The binder covers a patch of the target where several strands lie between flanking loops, a surface that mixes aromatic and methionine side chains with acidic and basic ones. The target is an MmcQ/YjbR family DNA-binding protein from Bacteroidales, or possibly one domain of it. All structures and binding effects here are computational predictions, not experimental measurements.

Target sequence: MDIEALRDYCLSKGLATECFPFDETTLVFKVGSKMFAWVDLENPEWVILKSDPDEAIDLRDRYADILPAYHMNKKHWIQVRLEGGVPARVLKELVDCSYRLVIAKMTRKERMSLFPDGKYF

Starting binder sequence: PNPAFIGPGGHPSNEFYREAYKELKKMRFKNADEFFAAVEEYAKRNGLADRIDEIKEMMQAMVYKILKAQQ

Here is the predicted structure of the unmutated complex.
């Protein structure tokens, strides 16, 4: 799955937007005010995603192309190599998991404001 | 505090994040803990102490880039 396909998939998520919040090389995908995926365009072979800590351990054991995100902590962030050994289906599932984890950390008020019917995918 | 740093709903503005990044990348950090301590102090100085957790979450992308560049 290449970076264009990744971008298209991230933007297919409900209320997802893309932006450059810090500089011209940090591409961020957001839902509301929360980042769920990002790419350093100076190192565009990796997408950085939020992950459940226990699932991240299993994923890193299974895929050589899934690594811990360098220096990021507290919320388990992983980096996944694009166009590598991770199948597109798996990468899409990881994007979905990151998106849901980010929404789960929103306040109830913010979540209901964005998704009044309680549905998001 | 600079009013340009406060966006809709009291959230940090894009101007805040751009200026924070400019200032933080001038500094050297031994590790992520030092980086996030500096982020916290920058937020407090600019009247955003009640948004520190939100700011730290967004600055996760910047800890990656800044500390990688300092290796």
């Amino acid at each position: 799955m290449d970076i264009e396909a990744l971008r298209d998939y991230c933007l297919s998520k409900g209320l997802a937007t893309e932006c450059f919040p810090f500089d011209e090389t940090t591409l961020v995908f957001k839902v509301g005010s929360k980042m769920f995926a990002w790419v350093d365009l100076e190192n565009p072979e990796w997408v950085i995603l939020k992950s459940d800590p226990d699932e991240a351990i299993d994923l890193r054991d299974r895929y050589a192309d899934i690594l811990p995100a360098y220096h990021m902590n507290k919320k388990h962030w992983i980096q996944v190599r694009l166009e590598g050994g991770v199948p597109a289906r798996v990468l899409k599932e990881l994007v979905d998991c990151s998106y849901r984890l980010v929404i789960a950390k929103m306040t109830r008020k913010e979540r209901m404001s964005l998704f009044p019917d309680g549905k998001y995918f | 505090p600079n009013p340009a740093f406060i966006g809709p709903g009291g959230h940090p503005s894009n101007e805040f994040y751009r200026e924070a990044y400019k200032e933080l990348k001038k500094m050297r950090f031994k590790n992520a803990d030092e980086f996030f301590a500096a982020v916290e102090e920058y937020a407090k100085r600019n009247g955003l102490a009640d948004r520190i957790d939100e700011i730290k979450e967004m600055m996760q992308a910047m800890v990656y880039k800044i500390l990688k560049a300092q290796q």

The starting binder meets the target mainly through its third helix. Binder residues M58, M59 and M62 gather around the target's F22, joined by Y17 and Y21 from the first helix. A61 and Y64 lie against the target's W38, while K65 pairs with its D23 and D40. Each mutant is compared with the baseline, the best design up to that point.

The replacement M62H is predicted to impair binding. In the baseline, this third-helix methionine rests against the target's F22 and T26; with histidine, the binder cannot be placed reliably. A rigid, polar ring may fit poorly where a flexible chain lay. M62 stays.

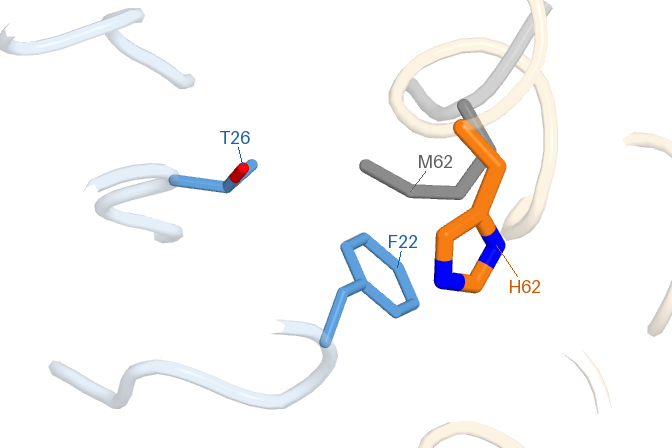
M62H beside the target's F22 and T26, with the old side chain in gray, the new one in orange and target residues in blue. Throughout, dashed lines are the polar contacts of just the one model drawn; the text counts only contacts that most of the models share.

R18L and Y21D, both in the first helix, are together predicted to be harmful. Binder R18 only grazes the target's F20, P21 and F22, whereas Y21 lies against F22 and D23 and hydrogen-bonds to the latter. The mutant has no dependable bound structure. An aspartate at 21 would remove aromatic cover and bring negative charge near D23, but the leucine may share the blame. Neither is kept.

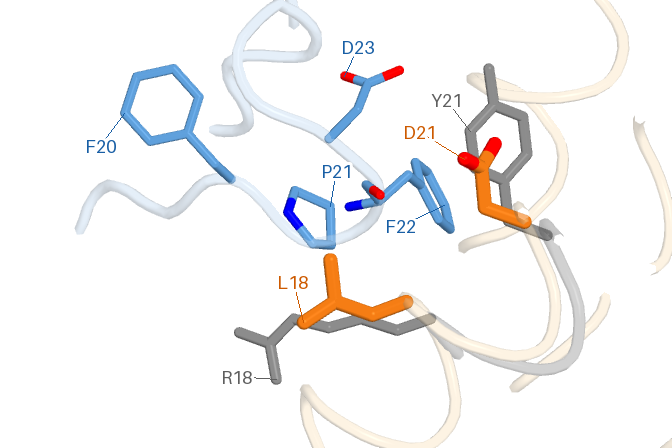
R18L and Y21D with the target's F20, P21, F22 and D23.

Combining Q60N with K65E is predicted to be harmless, though no improvement. Asparagine keeps the glutamine's contact with the target's M72 and its hydrogen bond to the N73 backbone. Glutamate at 65 gives up the salt bridges to the target's D23 and D40 and the hydrogen bonds to T25 and T26, and sits near the like charge of D40. Binder A32 gains contact with the target's H71, but the contacts do not explain why the charge reversal costs so little. The baseline stands.

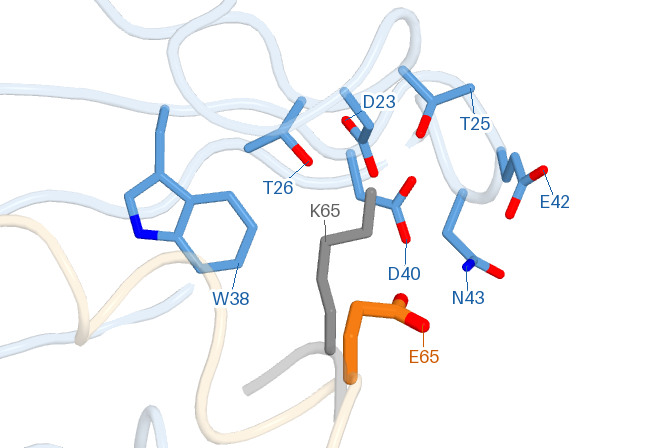
K65E among the target's D23, T25, T26, W38, D40 and E42.

With L48F and M62K, predicted binding is about unchanged. Binder position 48 is in a loop and makes no lasting target contact with either residue. Lysine at 62 lies along the target's F22 and T26 as methionine does, adding a salt bridge to D23 and a hydrogen bond to T26. Meanwhile binder K65 loses D23 and T25 and pairs with the target's E42, and V63 leaves the target's M72. The gains and losses may cancel, and the pair is not adopted.

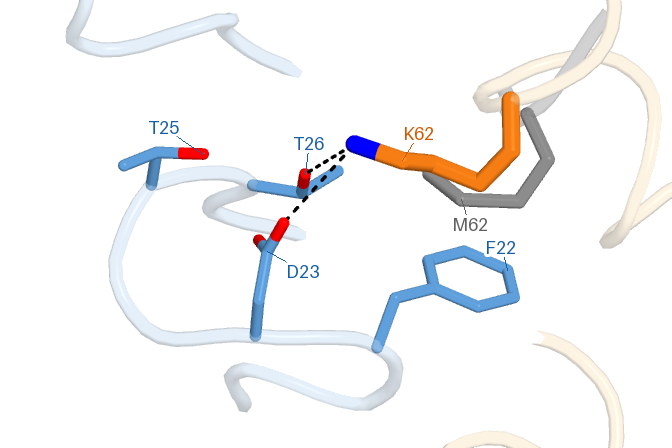
M62K with the target's F22, D23, T25 and T26.

K68M is predicted to be harmless. Near the end of the third helix, lysine touches the target's Y70, and methionine touches both Y70 and H71. The extra nonpolar contact brings no evident benefit, so K68 remains.

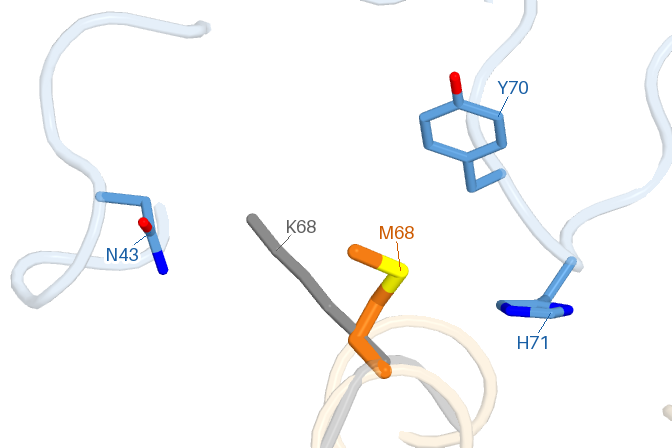
K68M near the target's N43, Y70 and H71.

The pair A32Y and A61D is predicted to impair binding severely. A32, in the binder's second helix, just brushes the target's H71, while A61 fits against its M35 and W38. No reliable complex emerges for the mutant. Burying a carboxylate against those nonpolar side chains is a plausible cause, although the bulky tyrosine could also interfere. Both alanines are retained.

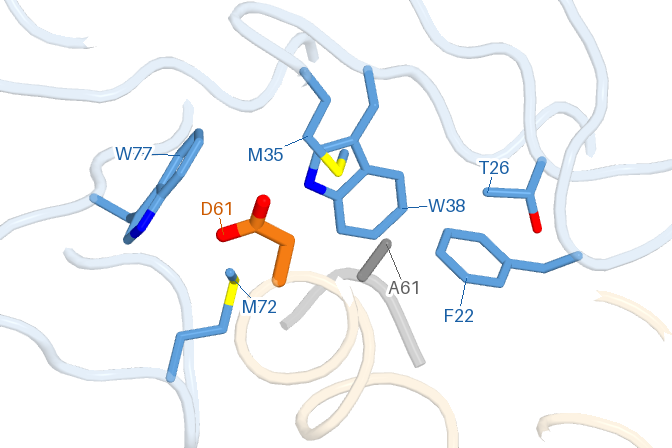
A61D with the target's F22, T26, M35, W38, M72 and W77.

K68R makes no appreciable difference to predicted binding. Arginine leans on the target's Y70 just as lysine does. Together with the methionine result, this suggests that a long side chain serves here with or without a charge. The baseline is unchanged.

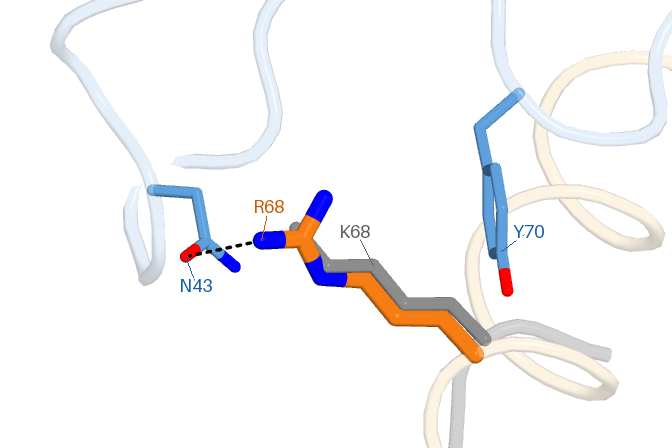
K68R beside the target's N43 and Y70.

Y64R with K65M is predicted to be harmful. In the baseline, binder Y64 lies against the target's W38, Y70 and M72, and K65 bonds to its D23, D40, T25 and T26. The mutant's position on the target is uncertain. It puts a charge beside nonpolar groups and removes one beside acidic groups, and the two effects cannot be separated. Both replacements are dropped.

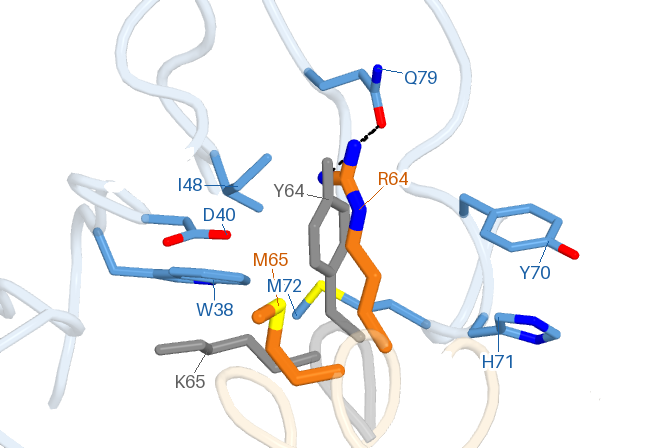
Y64R and K65M with the target's W38, D40, Y70, H71 and M72.

E57D with Y64G is predicted to improve binding. The shorter aspartate preserves the salt bridge to the target's K50. Glycine gives up the tyrosine's contacts with W38, Y70 and M72, and binder Q60 loses its hydrogen bond to the target's N73 backbone. These contacts do not account for the gain, especially as glycine usually destabilizes a helix. Less bulk may let the helix seat more comfortably, but neither replacement can be credited alone. Both enter the baseline.

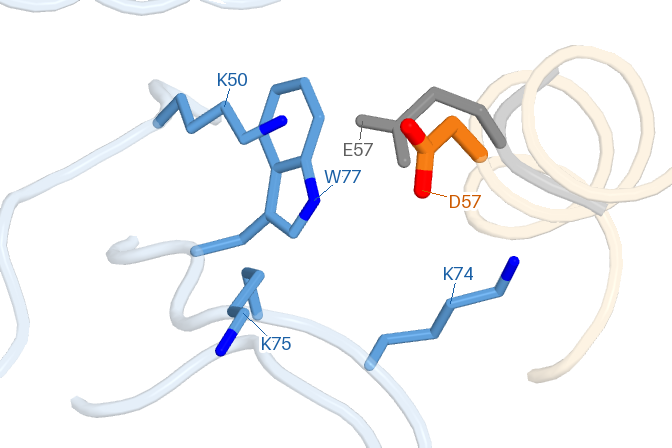
E57D with the target's K50, K74, K75 and W77.

For M62F, the prediction is a large impairment of binding. The methionine's contacts with the target's F22 and T26 give way to a complex that cannot be modelled with confidence. Phenylalanine is nonpolar, so its failure alongside histidine points to ring shape as the difficulty, given that flexible lysine was tolerated in a pair. The replacement is rejected.

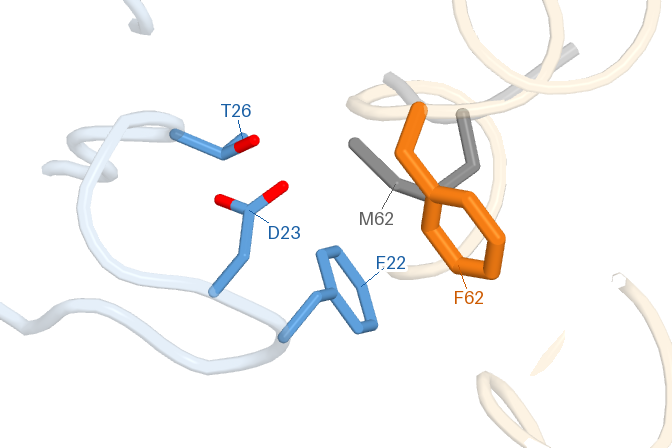
M62F beside the target's F22, D23 and T26.

E54R is predicted to be very harmful. This third-helix glutamate hydrogen-bonds to the target's S33 and lies against K34, forming a salt bridge with it. With arginine, no trustworthy binding arrangement is found. Turning attraction to K34 into repulsion is the likely reason, and E54 stays.

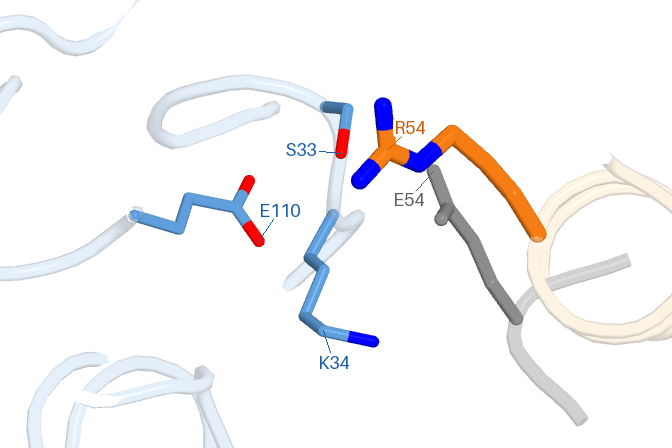
E54R with the target's S33, K34 and E110.

Changing the binder's second strand with H11K is predicted to impair binding. Histidine touches the target's S33 and hydrogen-bonds to it; lysine keeps the touch but trades the bond for a salt bridge to the target's E110. Binder R18 also loses a backbone hydrogen bond to the target's P21, while R18 and Q60 gain contacts with its F22 and W77 respectively. A salt bridge between flexible side chains may be poor compensation for the lost hydrogen bonds. H11 is kept.

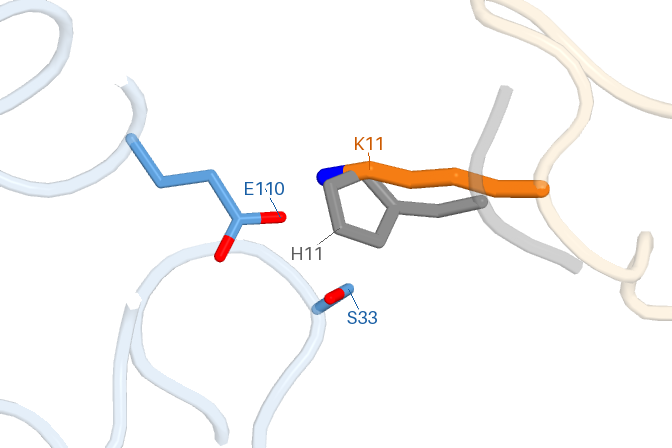
H11K between the target's S33 and E110.

Q60E is predicted to be harmless. In the current baseline, the glutamine only skims the target's W38, K74 and W77. Glutamate rests against K74 without forming a salt bridge, which may be why the added charge earns nothing. It is not carried forward.

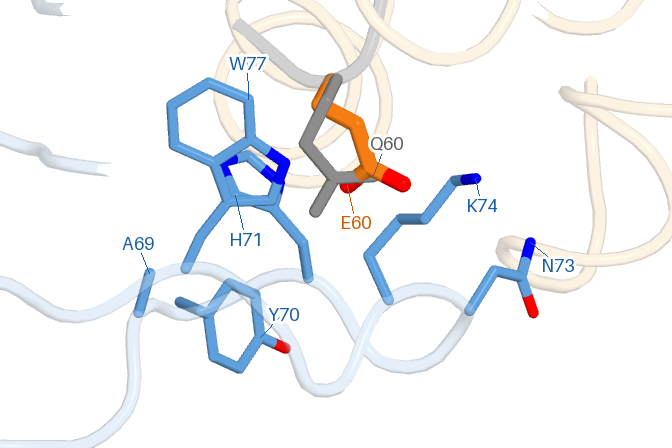
Q60E near the target's H71, N73, K74 and W77.

Predicted binding is impaired by K65N. Lysine reaches the target's D23 and D40 with salt bridges and its T25 and T26 with hydrogen bonds, whereas the shorter asparagine makes only glancing contact with T26 and D40. Losing that network seems the obvious cost, yet glutamate also lost it and was tolerated alongside Q60N in an earlier baseline. The lysine's value may therefore depend on its surroundings. It remains in place.

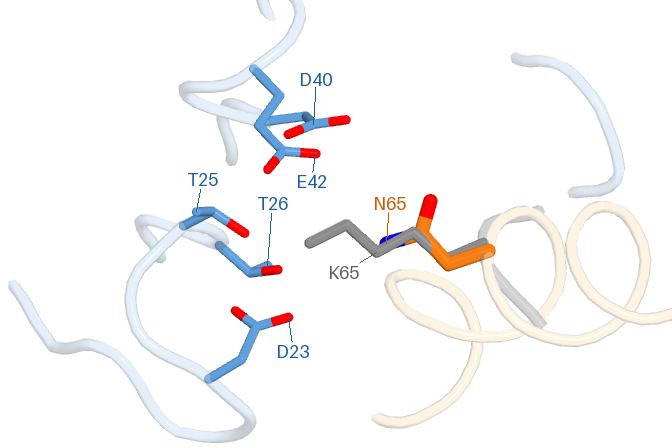
K65N with the target's D23, T25, T26, D40 and E42.

Y17R is predicted to be harmful. Both side chains lie against the target's P21 and F22 from the first helix, but arginine brings positive charge close to the target's K30. Binder H11 and E54 lose their hydrogen bonds to S33, and R18 loses its backbone bond to P21, though some new packing appears elsewhere. An uncharged aromatic ring probably suits this spot better, and Y17 is retained.

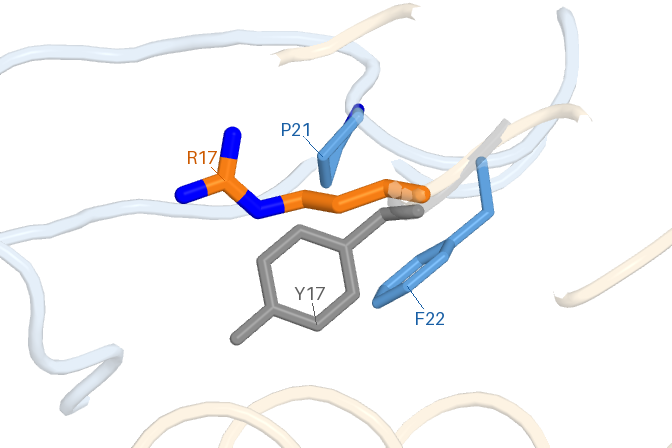
Y17R beside the target's P21 and F22.

The replacement Q60S is predicted to be helpful. Where glutamine is only loosely engaged, serine sits against the target's M72 and hydrogen-bonds to the N73 backbone. Binder K56 now touches N73, and D57 hydrogen-bonds to N73 and rests on W77. In exchange, binder R18, Y21 and A61 lose contacts with the target's F20, D23 and M35 respectively. A small polar side chain may let this stretch of helix settle closer to the target loop. S60 joins the baseline.

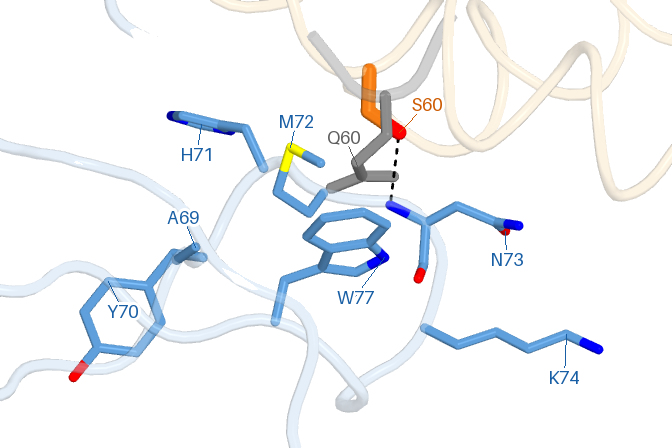
Q60S with the target's H71, M72, N73, K74 and W77.

M62V is predicted to improve binding. Valine keeps the contact with the target's F22 and lets go of T26. Binder R18 regains its hydrogen bond to the target's F20 backbone, and Y21 again lies against D23. A compact side chain may leave the first helix room to approach, consistent with the poor showing of rings at 62. V62 is carried forward.

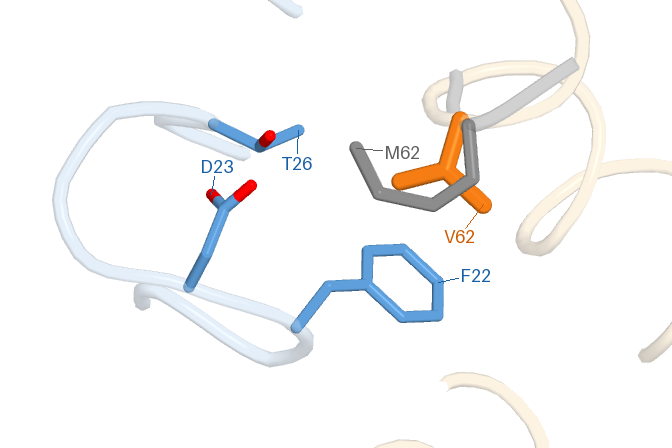
M62V with the target's F22, D23 and T26.

Together, Y17Q and D53E are predicted to impair binding. Glutamine still touches the target's F22, but without an aromatic face. In the third helix, D53 hardly reaches the target's N73 and K74, while glutamate hydrogen-bonds to the former and forms a salt bridge with the latter, as binder D57 now also does with K74. Elsewhere, binder H11 loses its hydrogen bond to E110, and E54 no longer rests on K34. Losing the ring would fit the Y17R result, but this mutant does not isolate it. Neither replacement is kept.

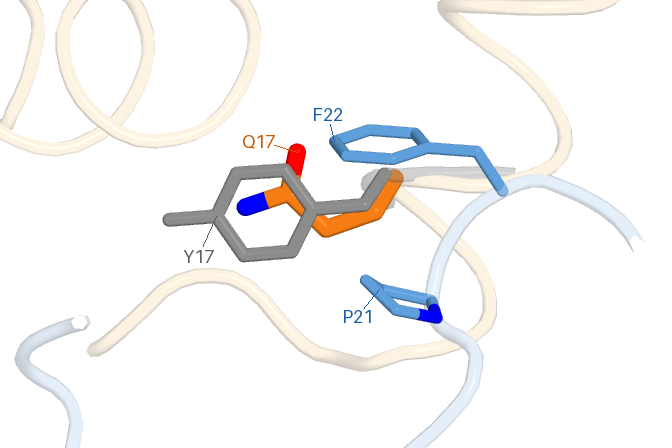
Y17Q beside the target's P21 and F22.

K22Q with L48F is predicted to be harmless. The binder's K22, in the first helix, has no persistent target contact, and glutamine only brushes the target's F22. Position 48 again stays clear of the interface. Binder F36 gains contact with the target's H71, while H11 and R18 lose hydrogen bonds to its S33 and F20. With no net benefit, the baseline stands.

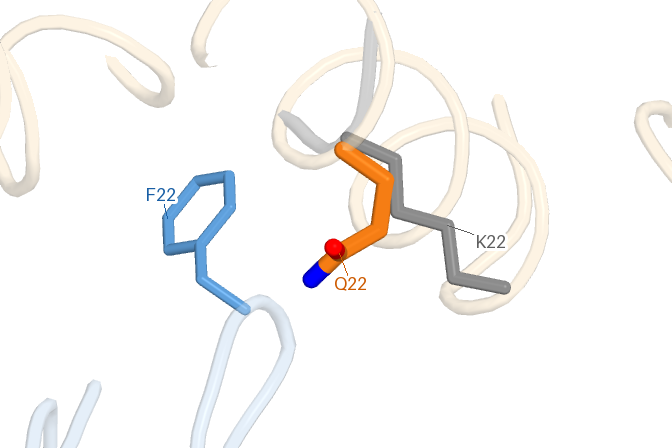
The binder's K22Q near the target's F22.

The best design overall carries E57D, Q60S, M62V and Y64G, each a move to a smaller side chain in the third helix. It is predicted to bind far better than the start, and its interface is modelled with confidence.

Final binder sequence: PNPAFIGPGGHPSNEFYREAYKELKKMRFKNADEFFAAVEEYAKRNGLADRIDEIKDMMSAVVGKILKAQQ

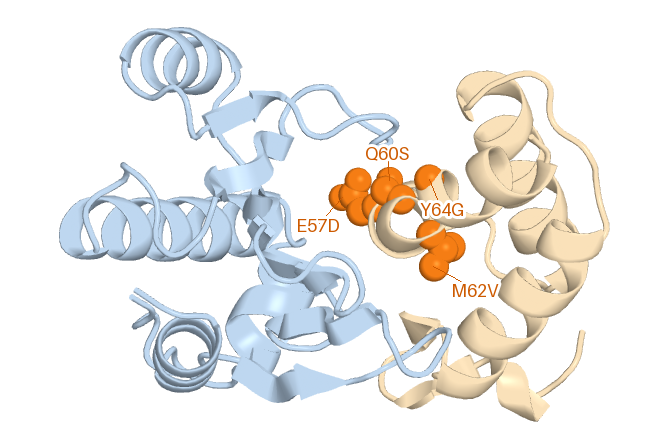
The final complex, with the target in pale blue, the binder in pale orange and side chains that differ from the start as orange spheres.

The predictions favor a binder that surrounds the target's F22 with aromatic and nonpolar side chains: Y17, Y21, M58, M59 and a compact valine at 62. They favor a slim third helix, with A61 against the target's W38, S60 bonding to its N73 backbone, and D57 by its N73 and W77 in combination with G64. Around this core, the preferred polar partners are E54 for the target's S33 and K34, H11 for S33 and E110, and, less decisively, K65 for D23 and D40. Binder position 68 appears tolerant, as do 22 and 48 in the pairs tried. The predictions argue against rings at 62, arginine at 17 or 54, lysine at 11 and asparagine at 65. Aspartate at 21 or 61 and arginine at 64 are also suspect, though each was tried only alongside another replacement.